The site on this target, an FCP1 homology domain-containing protein from Bacteroidota, posed a mixed chemical problem. It was largely helical, with leucines and alanines lying among amides, glutamates, a histidine and both ends of the chain. A binder had to cover the nonpolar patches while supplying partners for the polar groups beside them.

Target sequence: MIRLYLDIDGVLLTAKHTQAAPNVDEFVAFVTANFECYWLTTHCKSNSDSALNYLSHFLLPETLEKLRQSVQPTSWDTLKTEAINLNSDFYWLDDQPFQSEISYLQRNDVGNRLLIVNLNRPNELLTVQATLQQKLHVELQS

Starting nanobody: QVQLVESGGGLVQPGRSLRLSCAASGYTITYALLAWYRQAPGKQRELVASISSSGSTEYADSVKGRFTISRDNGKNTVYLQMNSLKPEDTAVYYCNVGARKYWGQGTQVTVSS

The predicted pose of the binder on its target:
Amino acid sequence: MIRLYLDIDGVLLTAKHTQAAPNVDEFVAFVTANFECYWLTTHCKSNSDSALNYLSHFLLPETLEKLRQSVQPTSWDTLKTEAINLNSDFYWLDDQPFQSEISYLQRNDVGNRLLIVNLNRPNELLTVQATLQQKLHVELQS
Amino acid sequence: QVQLVESGGGLVQPGRSLRLSCAASGYTITYALLAWYRQAPGKQRELVASISSSGSTEYADSVKGRFTISRDNGKNTVYLQMNSLKPEDTAVYYCNVGARKYWGQGTQVTVSS
């Protein structure tokens, strides 16, 4: 199964005037159904409770429950790349990764596994969903 | 408790048709990528067909034009219509839900004169 590392701010919630990202309910239903999901966010460094409590102010209860049931915590200190299993088949969704994180992935020939999310684009999560759907089709062929 | 139950397999003559069904319980398939795989004796399991939550389909080259995958989200079921069956289609057919997340136990399809 493909691992999906999820940020919250700028991916599931808008960065300015924080609210649920457009189309987030369908997006969460899609990723939790098809990926092995992991939190990769400053809101979750060792357990999911902080991330879920934060999201509870913005997301519908049904969407929050899908995340609670399916998204696993990660542990990292300084850089999110510390928590990524580079030997796995993975994608990472983030809006503002550090340049050092980008360079680390590139040096390990996995730079294309980082998908930059920009919620200022119309229908951004539907576009990301379509991209991930294509990756799932390729994975099934292996 | 997620369960996938395949049905519709059997022994048929070459050129005939079969329709496989896979009914899911304990899991709602609406947003899941659905697939059929097959495994012939002594061979690796191979992808036959897949259908996305949006209805986009993919097929193995060996079955294109003969097989059709479909989904009925209301019945929580995925189907494989297999037309113009050939002896090389003989295999155990497995349904898969959620990009390898859940597997059925398989149904035997045998194409022989």
């Amino acid at each position: 199964m493909i691992r999906l590392y999820l940020d919250i701010d700028g991916v599931l919630l808008t960065a300015k005037h924080t609210q649920a990202a457009p189309n987030v309910d369908e997006f969460v239903a899609f990723v939790t159904a098809n990926f092995e999901c992991y939190w990769l966010t400053t809101h979750c460094k060792s357990n999911s409770d902080s991330a879920l409590n934060y999201l509870s102010h913005f997301l519908l209860p049904e969407t929050l429950e899908k995340l609670r049931q399916s998204v696993q915590p990660t542990s990292w200190d300084t850089l999110k790349t510390e928590a990524i299993n580079l030997n796995s088949d993975f994608y990472w969704l983030d809006d503002q990764p550090f340049q050092s994180e980008i360079s680390y992935l590139q040096r390990n020939d996995v730079g294309n596994r980082l998908l930059i999310v920009n919620l200022n684009r119309p229908n951004e999560l539907l576009t990301v969903q379509a991209t991930l759907q294509q990756k799932l089709h390729v994975e099934l062929q292996s | 408790q997620v369960q996938l139950v395949e049905s519709g397999g059997g022994l048929v003559q070459p050129g005939r048709s079969l329709r496989l069904s896979c009914a899911a319980s304990g899991y709602t398939i609406t947003y899941a990528l659905l697939a059929w795989y097959r495994q012939a004796p002594g061979k690796q399991r191979e992808l036959v067909a897949s259908i996305s939550s949006s209805g986009s389909t993919e097929y193995a080259d060996s079955v294109k034009g003969r097989f059709t995958i479909s989904r009925d989200n209301g019945k929580n079921t995925v189907y494989l219509q297999m037309n113009s069956l050939k002896p090389e289609d003989t295999a155990v057919y497995y349904c898969n839900v959620g990009a390898r997340k859940y597997w059925g136990q398989g149904t035997q399809v045998t194409v022989s004169s």

Residues are numbered sequentially along each chain, not by an antibody scheme. All structures and outcomes here were computed, and none was measured in a laboratory.

In the starting model, the nanobody's Tyr31 and Leu33 in CDR1 made backbone hydrogen bonds to the target's Asn34. CDR2 faced the target's Gln133 and His137, framework residues met its Leu140, and CDR3 reached both its termini. This nanobody was the first working design, and each new design was made from, and compared with, the working design of the time.

## Design 1: Positions 100 and 101

Changing Arg100 to Asn and Lys101 to Phe gave a far poorer predicted binder, with no reliable pose. In CDR3, the arginine had formed a salt bridge with the target's Glu139, and the lysine had hydrogen-bonded to the backbone of its Thr32 and Ala33. Losing two long, positive donors probably hurt, though their shares could not be separated. Neither change was kept.

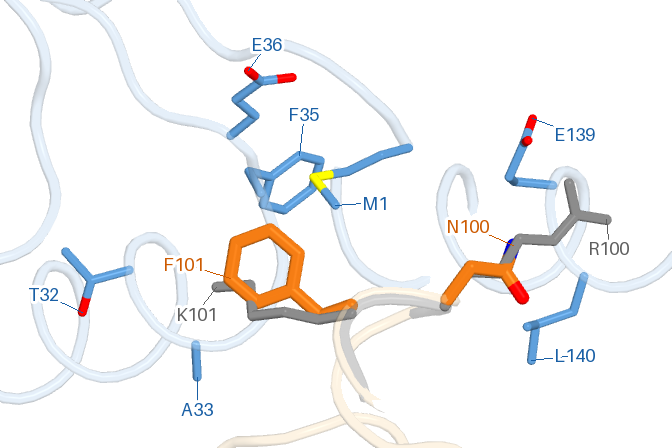
Arg100 to Asn and Lys101 to Phe near the target's Met1, Thr32, Ala33 and Glu139, with old side chains gray, new ones orange and target residues blue. Each close-up shows one of several predicted models, with close polar atoms joined by dashes; the description keeps to bonds found in a majority of the models.

## Design 2: Positions 27 and 52

With Tyr27 to His and Ser52 to Gly, the nanobody was expected to be a stronger binder. Both positions actually lost contact: His27 gave up a hydrogen bond to the target's Ala33 backbone, and Gly52 only grazed the Gln133 on which serine had rested. However, the binder's Ser56 gained a hydrogen bond to the target's His137, perhaps because CDR2 could settle differently. The pair went into the working design.

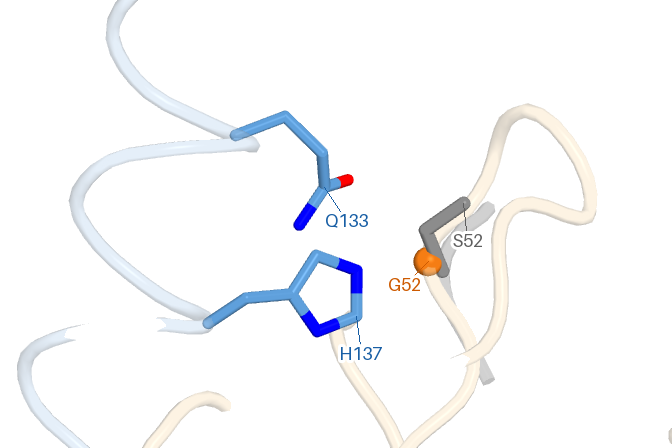
Ser52 to Gly beside the target's Gln133 and His137.

## Design 3: Positions 52 and 54

Gly52 to Val and Ser54 to Gly, both in CDR2, were together expected to reduce affinity. Valine packed against the target's Gln133 and His137, while Gly54 made no lasting contact. The binder's Ser50 and Ser56 both lost their hydrogen bonds to His137, suggesting that the new packing came at the expense of polar contacts. The pair was dropped.

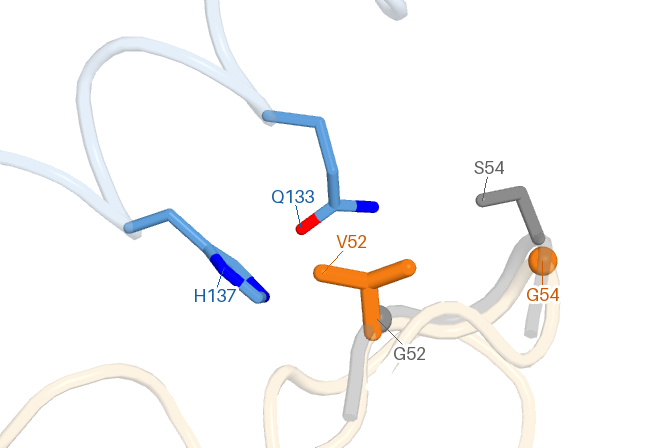
Gly52 to Val and Ser54 to Gly by the target's Gln133 and His137.

## Design 4: Position 31

Tyr31 to Arg produced a much poorer predicted binder that could not be placed with confidence. The CDR1 ring had lain against the target's Glu26, Ala29 and Phe30. Although arginine might have paired with the glutamate, a flexible, charged chain was presumably a poor substitute for a flat face on this partly nonpolar patch. Tyrosine stayed.

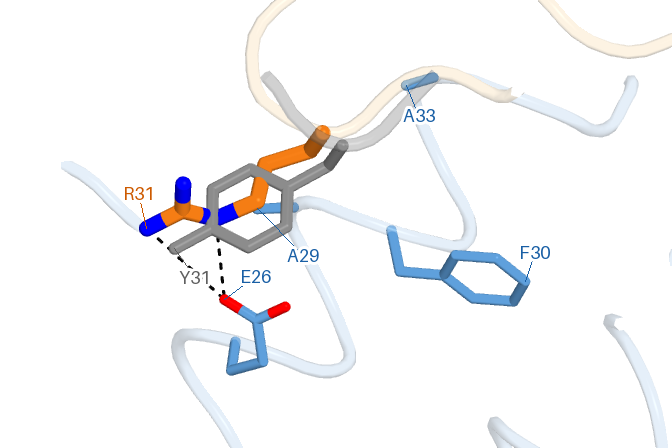
Tyr31 to Arg near the target's Glu26, Ala29, Phe30 and Ala33.

## Design 5: Positions 31 and 99

The design carrying Tyr31 to Leu and Ala99 to Ile was expected to be a far weaker binder and had no dependable pose. Leucine kept nonpolar character at position 31 but lacked the ring. Isoleucine added bulk in CDR3, where alanine had just brushed the target's Asn34, Leu136 and Leu140. Either could have been responsible, and both were discarded.

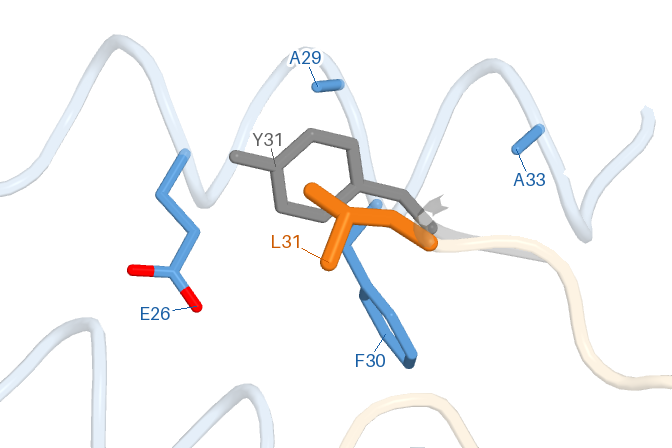
Tyr31 to Leu, laid onto the earlier design's pose, with the target's Glu26, Ala29, Phe30 and Ala33.

## Design 6: Position 50

Ser50 to Ala was expected to reduce affinity. Removing this CDR2 hydroxyl removed a hydrogen bond to the target's His137, and the binder's Leu47 also lost its packing on the target's Gln141. New polar contacts from the binder's Glu58 and Arg100 apparently did not compensate, so serine was retained.

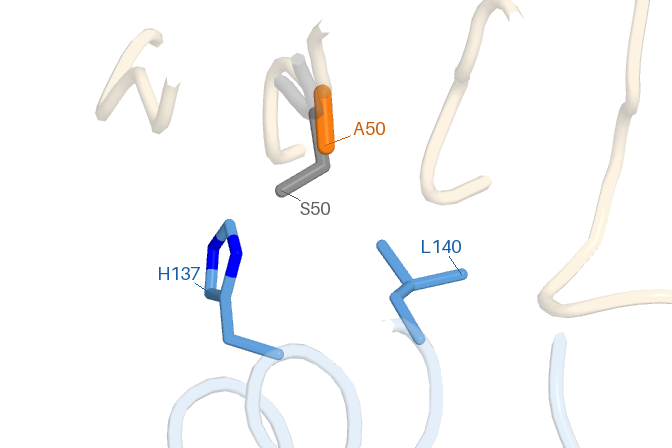
Ser50 to Ala next to the target's His137 and Leu140.

## Design 7: Position 56

A poorer predicted binder resulted from Ser56 to Leu. Leucine packed on the target's His137 but could not replace the hydrogen bond that serine had made to it. As at position 50, the imidazole seemed to prefer a polar partner, and serine remained.

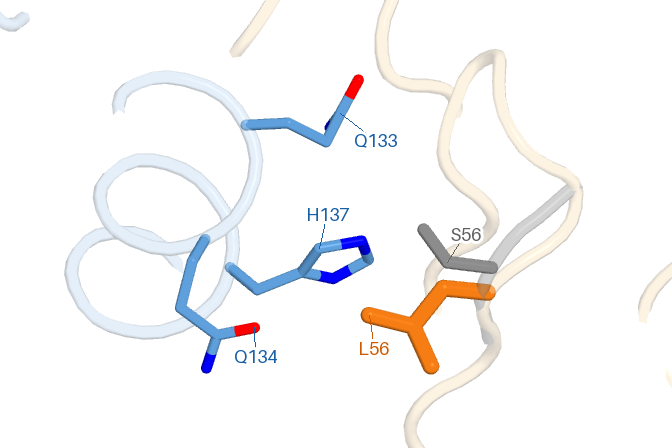
Ser56 to Leu near the target's Gln133, Gln134 and His137.

## Design 8: Positions 32 and 58

Ala32 to Ile with Glu58 to Asp was expected to reduce affinity sharply, and no convincing pose emerged. The CDR1 alanine had lightly touched the target's Ala33 and Asn34, while the CDR2 glutamate had rested on its His137. Crowding at the first position or shorter reach at the second could explain the loss. Neither change was carried forward.

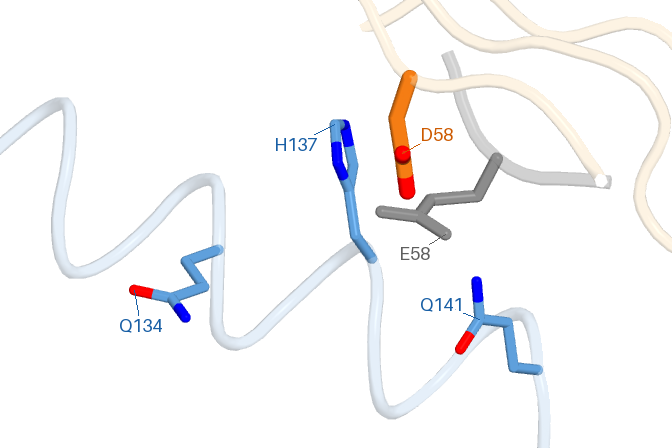
Glu58 to Asp among the target's Gln134, His137 and Gln141.

## Design 9: Positions 98 and 100

Combining Gly98 to Asp with Arg100 to Leu made a much poorer predicted binder, whose placement was uncertain. Glycine had sat just against the target's Ala33 and Asn34, where a carboxylate may have had little room. Leucine could not reproduce an arginine side chain's hydrogen bonding near the target's Glu139. The working design stood.

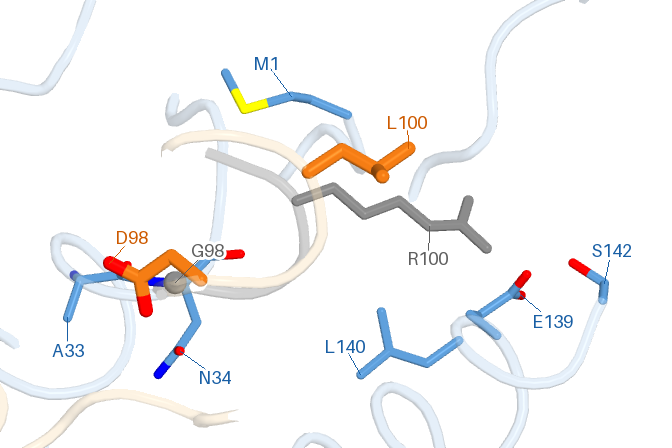
Gly98 to Asp and Arg100 to Leu, laid onto the earlier design's pose, with the target's Ala33, Asn34, Glu139 and Leu140.

## Design 10: Positions 58 and 100

Glu58 to Tyr and Arg100 to Lys were jointly expected to enhance affinity. Tyrosine packed on the target's Gln141, whereas glutamate had lain on His137. Lysine preserved arginine's contacts with the target's Leu140 and Glu139 backbone, adding a salt bridge to Glu139 and a hydrogen bond to the Ser142 backbone. A positive charge plausibly suited this acidic chain end, but neither change could be credited alone. Both joined the working design.

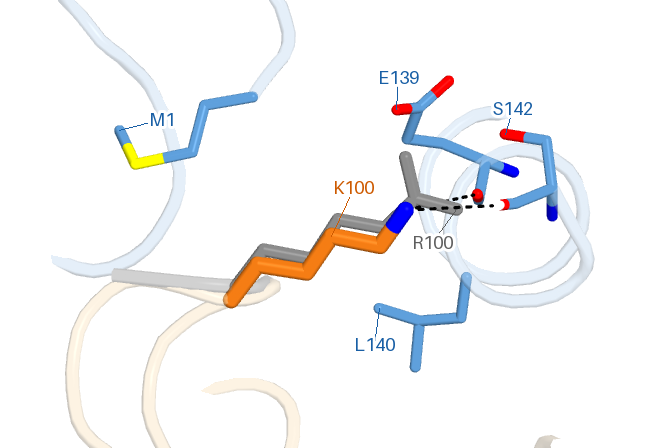
Arg100 to Lys beside the target's Glu139, Leu140 and Ser142.

## Design 11: Position 99

After Ala99 to Phe, the nanobody was expected to be a weaker binder. The ring reached much more than alanine had, packing on the target's Met1, Ile2, Leu136, Glu139 and Leu140. Yet the binder's Lys100 lost its salt bridge, and its Tyr37 lost a hydrogen bond to the Leu140 backbone. The bulk probably displaced useful neighbors, and alanine stayed.

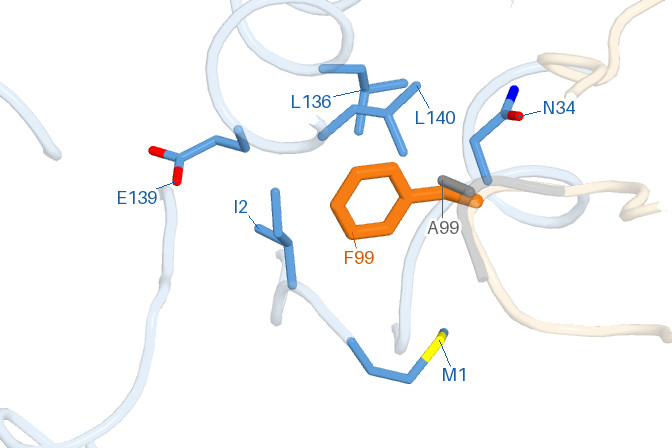
Ala99 to Phe among the target's Met1, Ile2, Leu136, Glu139 and Leu140.

## Design 12: Positions 52 and 98

Gly52 to Val plus Gly98 to Ile yielded a far poorer predicted binder with no trustworthy pose. The glycines had skimmed the target, one at Gln133 and His137, the other at Ala33 and Asn34. Branched side chains may have crowded these spots or restricted the loop backbones. Both glycines were kept.

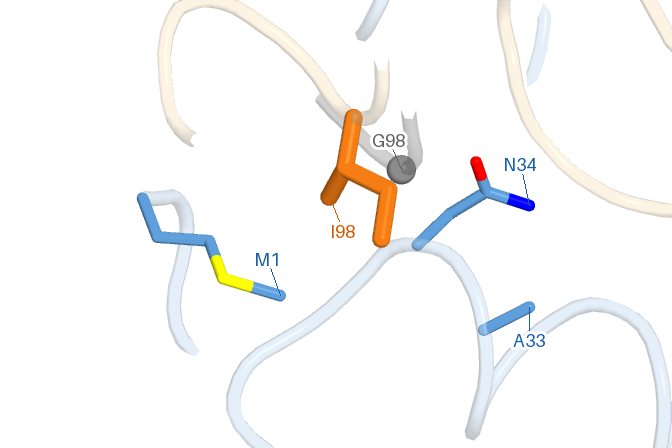
Gly98 to Ile near the target's Met1, Ala33 and Asn34.

## Design 13: Position 54

Ser54 to Asp gave a better predicted binder. Serine had hardly reached the target's Gln133, whereas aspartate packed against it. A somewhat larger polar group seemed to suit this amide neighbor, although no new hydrogen bond or salt bridge appeared. This became the working design.

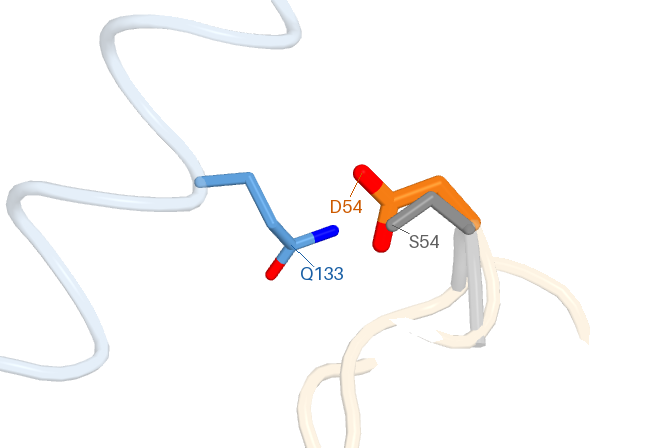
Ser54 to Asp beside the target's Gln133.

## Design 14: Positions 33 and 52

Together, Leu33 to Phe and Gly52 to Ala were expected to reduce affinity. Phenylalanine kept leucine's backbone hydrogen bond to the target's Asn34 and its packing on Leu136, His137 and Leu140. Alanine added packing on the target's Gln133. The contacts did not explain the decline, and the pair was set aside.

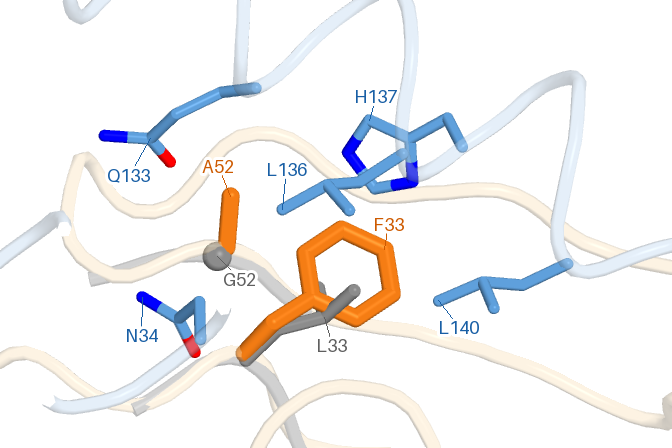
Leu33 to Phe and Gly52 to Ala with the target's Asn34, Gln133, Leu136, His137 and Leu140.

## Design 15: Positions 33 and 51

Leu33 to Phe with Ile51 to Val left predicted affinity about unchanged. Phenylalanine again matched leucine's contacts, and valine, like isoleucine, only grazed the target's His137, though the binder's Leu47 lost contact with the target's Leu140. The ring thus appeared tolerable, which cast suspicion on Ala52 in the previous design without proving it responsible. The working design was left alone.

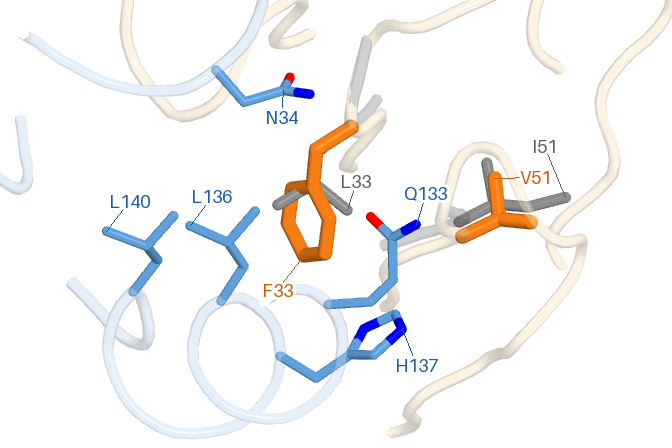
Leu33 to Phe and Ile51 to Val with the target's Asn34, Leu136, His137 and Leu140.

## Design 16: Positions 58 and 98

With Tyr58 to His and Gly98 to Lys, the design was expected to be a weaker binder. Tyrosine had by now been packing on the target's His137 and Gln141 and hydrogen-bonding to the latter, but the smaller histidine scarcely reached either. Lys98 packed on the target's Met1, Ala33 and Asn34, while the binder's Lys101 lost its hydrogen bond to the target's Thr32 backbone. Either loss may have mattered, and neither change was adopted.

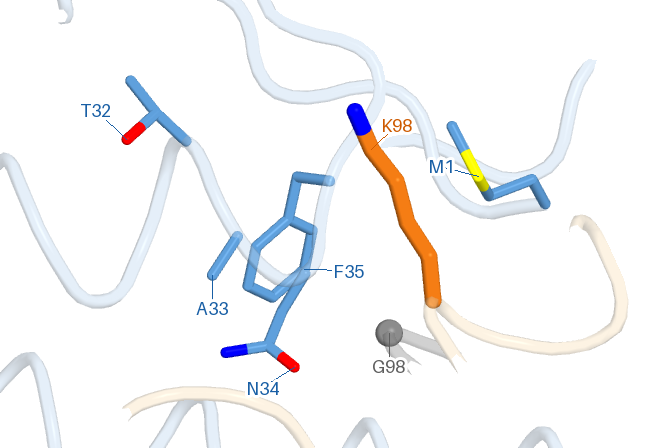
Gly98 to Lys near the target's Met1, Thr32, Ala33 and Asn34.

## Design 17: Positions 52 and 54

Gly52 to Ile and Asp54 to Ser made for a poorer predicted binder. Isoleucine packed on the target's Gln133 and His137, while serine gave up aspartate's closer contact with Gln133. The binder's Tyr37, Ser56 and Lys100 each lost a hydrogen bond. Because reverting position 54 undid an earlier gain, isoleucine could not be blamed alone. Both changes were dropped.

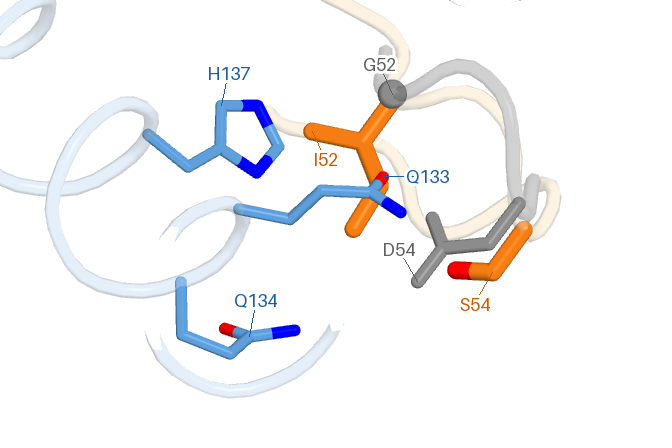
Gly52 to Ile and Asp54 to Ser by the target's Gln133, Gln134 and His137.

## Design 18: Position 98

Gly98 to Leu was expected to reduce affinity. Like glycine, leucine made only glancing contact with the target's Met1, Ala33 and Asn34. Meanwhile, the binder's Lys101 and Ser53 lost hydrogen bonds to the target's Thr32 and Gln133, respectively, and its Tyr31 left the target's Glu26. A side chain here seemed to disturb the surrounding fit, so glycine remained.

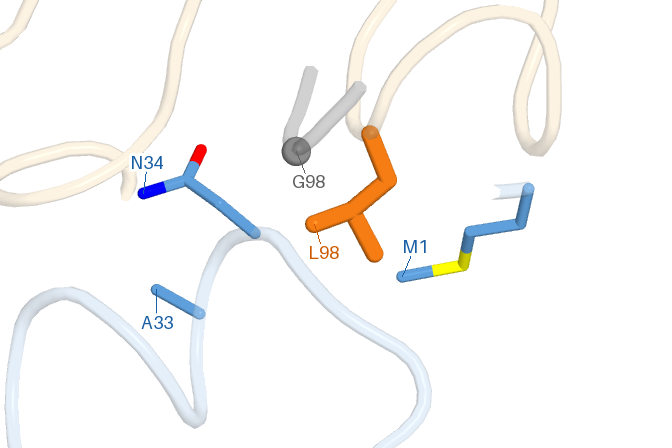
Gly98 to Leu near the target's Met1, Ala33 and Asn34.

## The resulting nanobody

Design 13 was the best overall, combining Tyr27 to His, Ser52 to Gly, Ser54 to Asp, Glu58 to Tyr and Arg100 to Lys. It was expected to be a far stronger binder than the starting nanobody, and its interface was modelled with confidence.

Final sequence: QVQLVESGGGLVQPGRSLRLSCAASGHTITYALLAWYRQAPGKQRELVASIGSDGSTYYADSVKGRFTISRDNGKNTVYLQMNSLKPEDTAVYYCNVGAKKYWGQGTQVTVSS

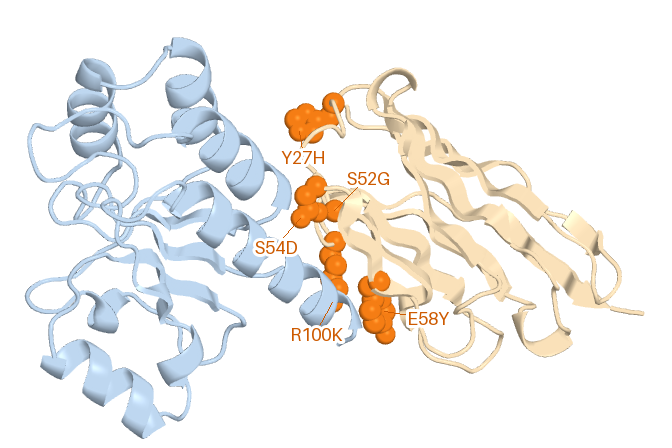
The whole final complex, with the target pale blue, the binder pale orange and side chains that differ from the start as orange spheres.

## What the target asked of a binder

The predictions favored tyrosine at binder position 31, against the target's Glu26 and Ala29, and a nonpolar residue at 33, either leucine or apparently phenylalanine, over its Leu136 and Leu140. Both positions made backbone hydrogen bonds to the target's Asn34. The framework's Tyr37 and Leu47, never varied, added contacts at the target's Leu140.

In CDR2, the models favored serines at 50 and 56 for the target's His137 and aspartate at 54 beside its Gln133. Tyrosine at 58, reaching the target's Gln141, and long, positive side chains at 100 and 101, near its termini, also appeared suitable, though these were tested only in pairs.

The predictions argued against trading the serine hydroxyls for nonpolar groups and against adding bulk at 98 or 99. They also leaned toward glycine at 52, where every replacement came with a second change. Extra packing was repeatedly a poor bargain when it cost existing hydrogen bonds.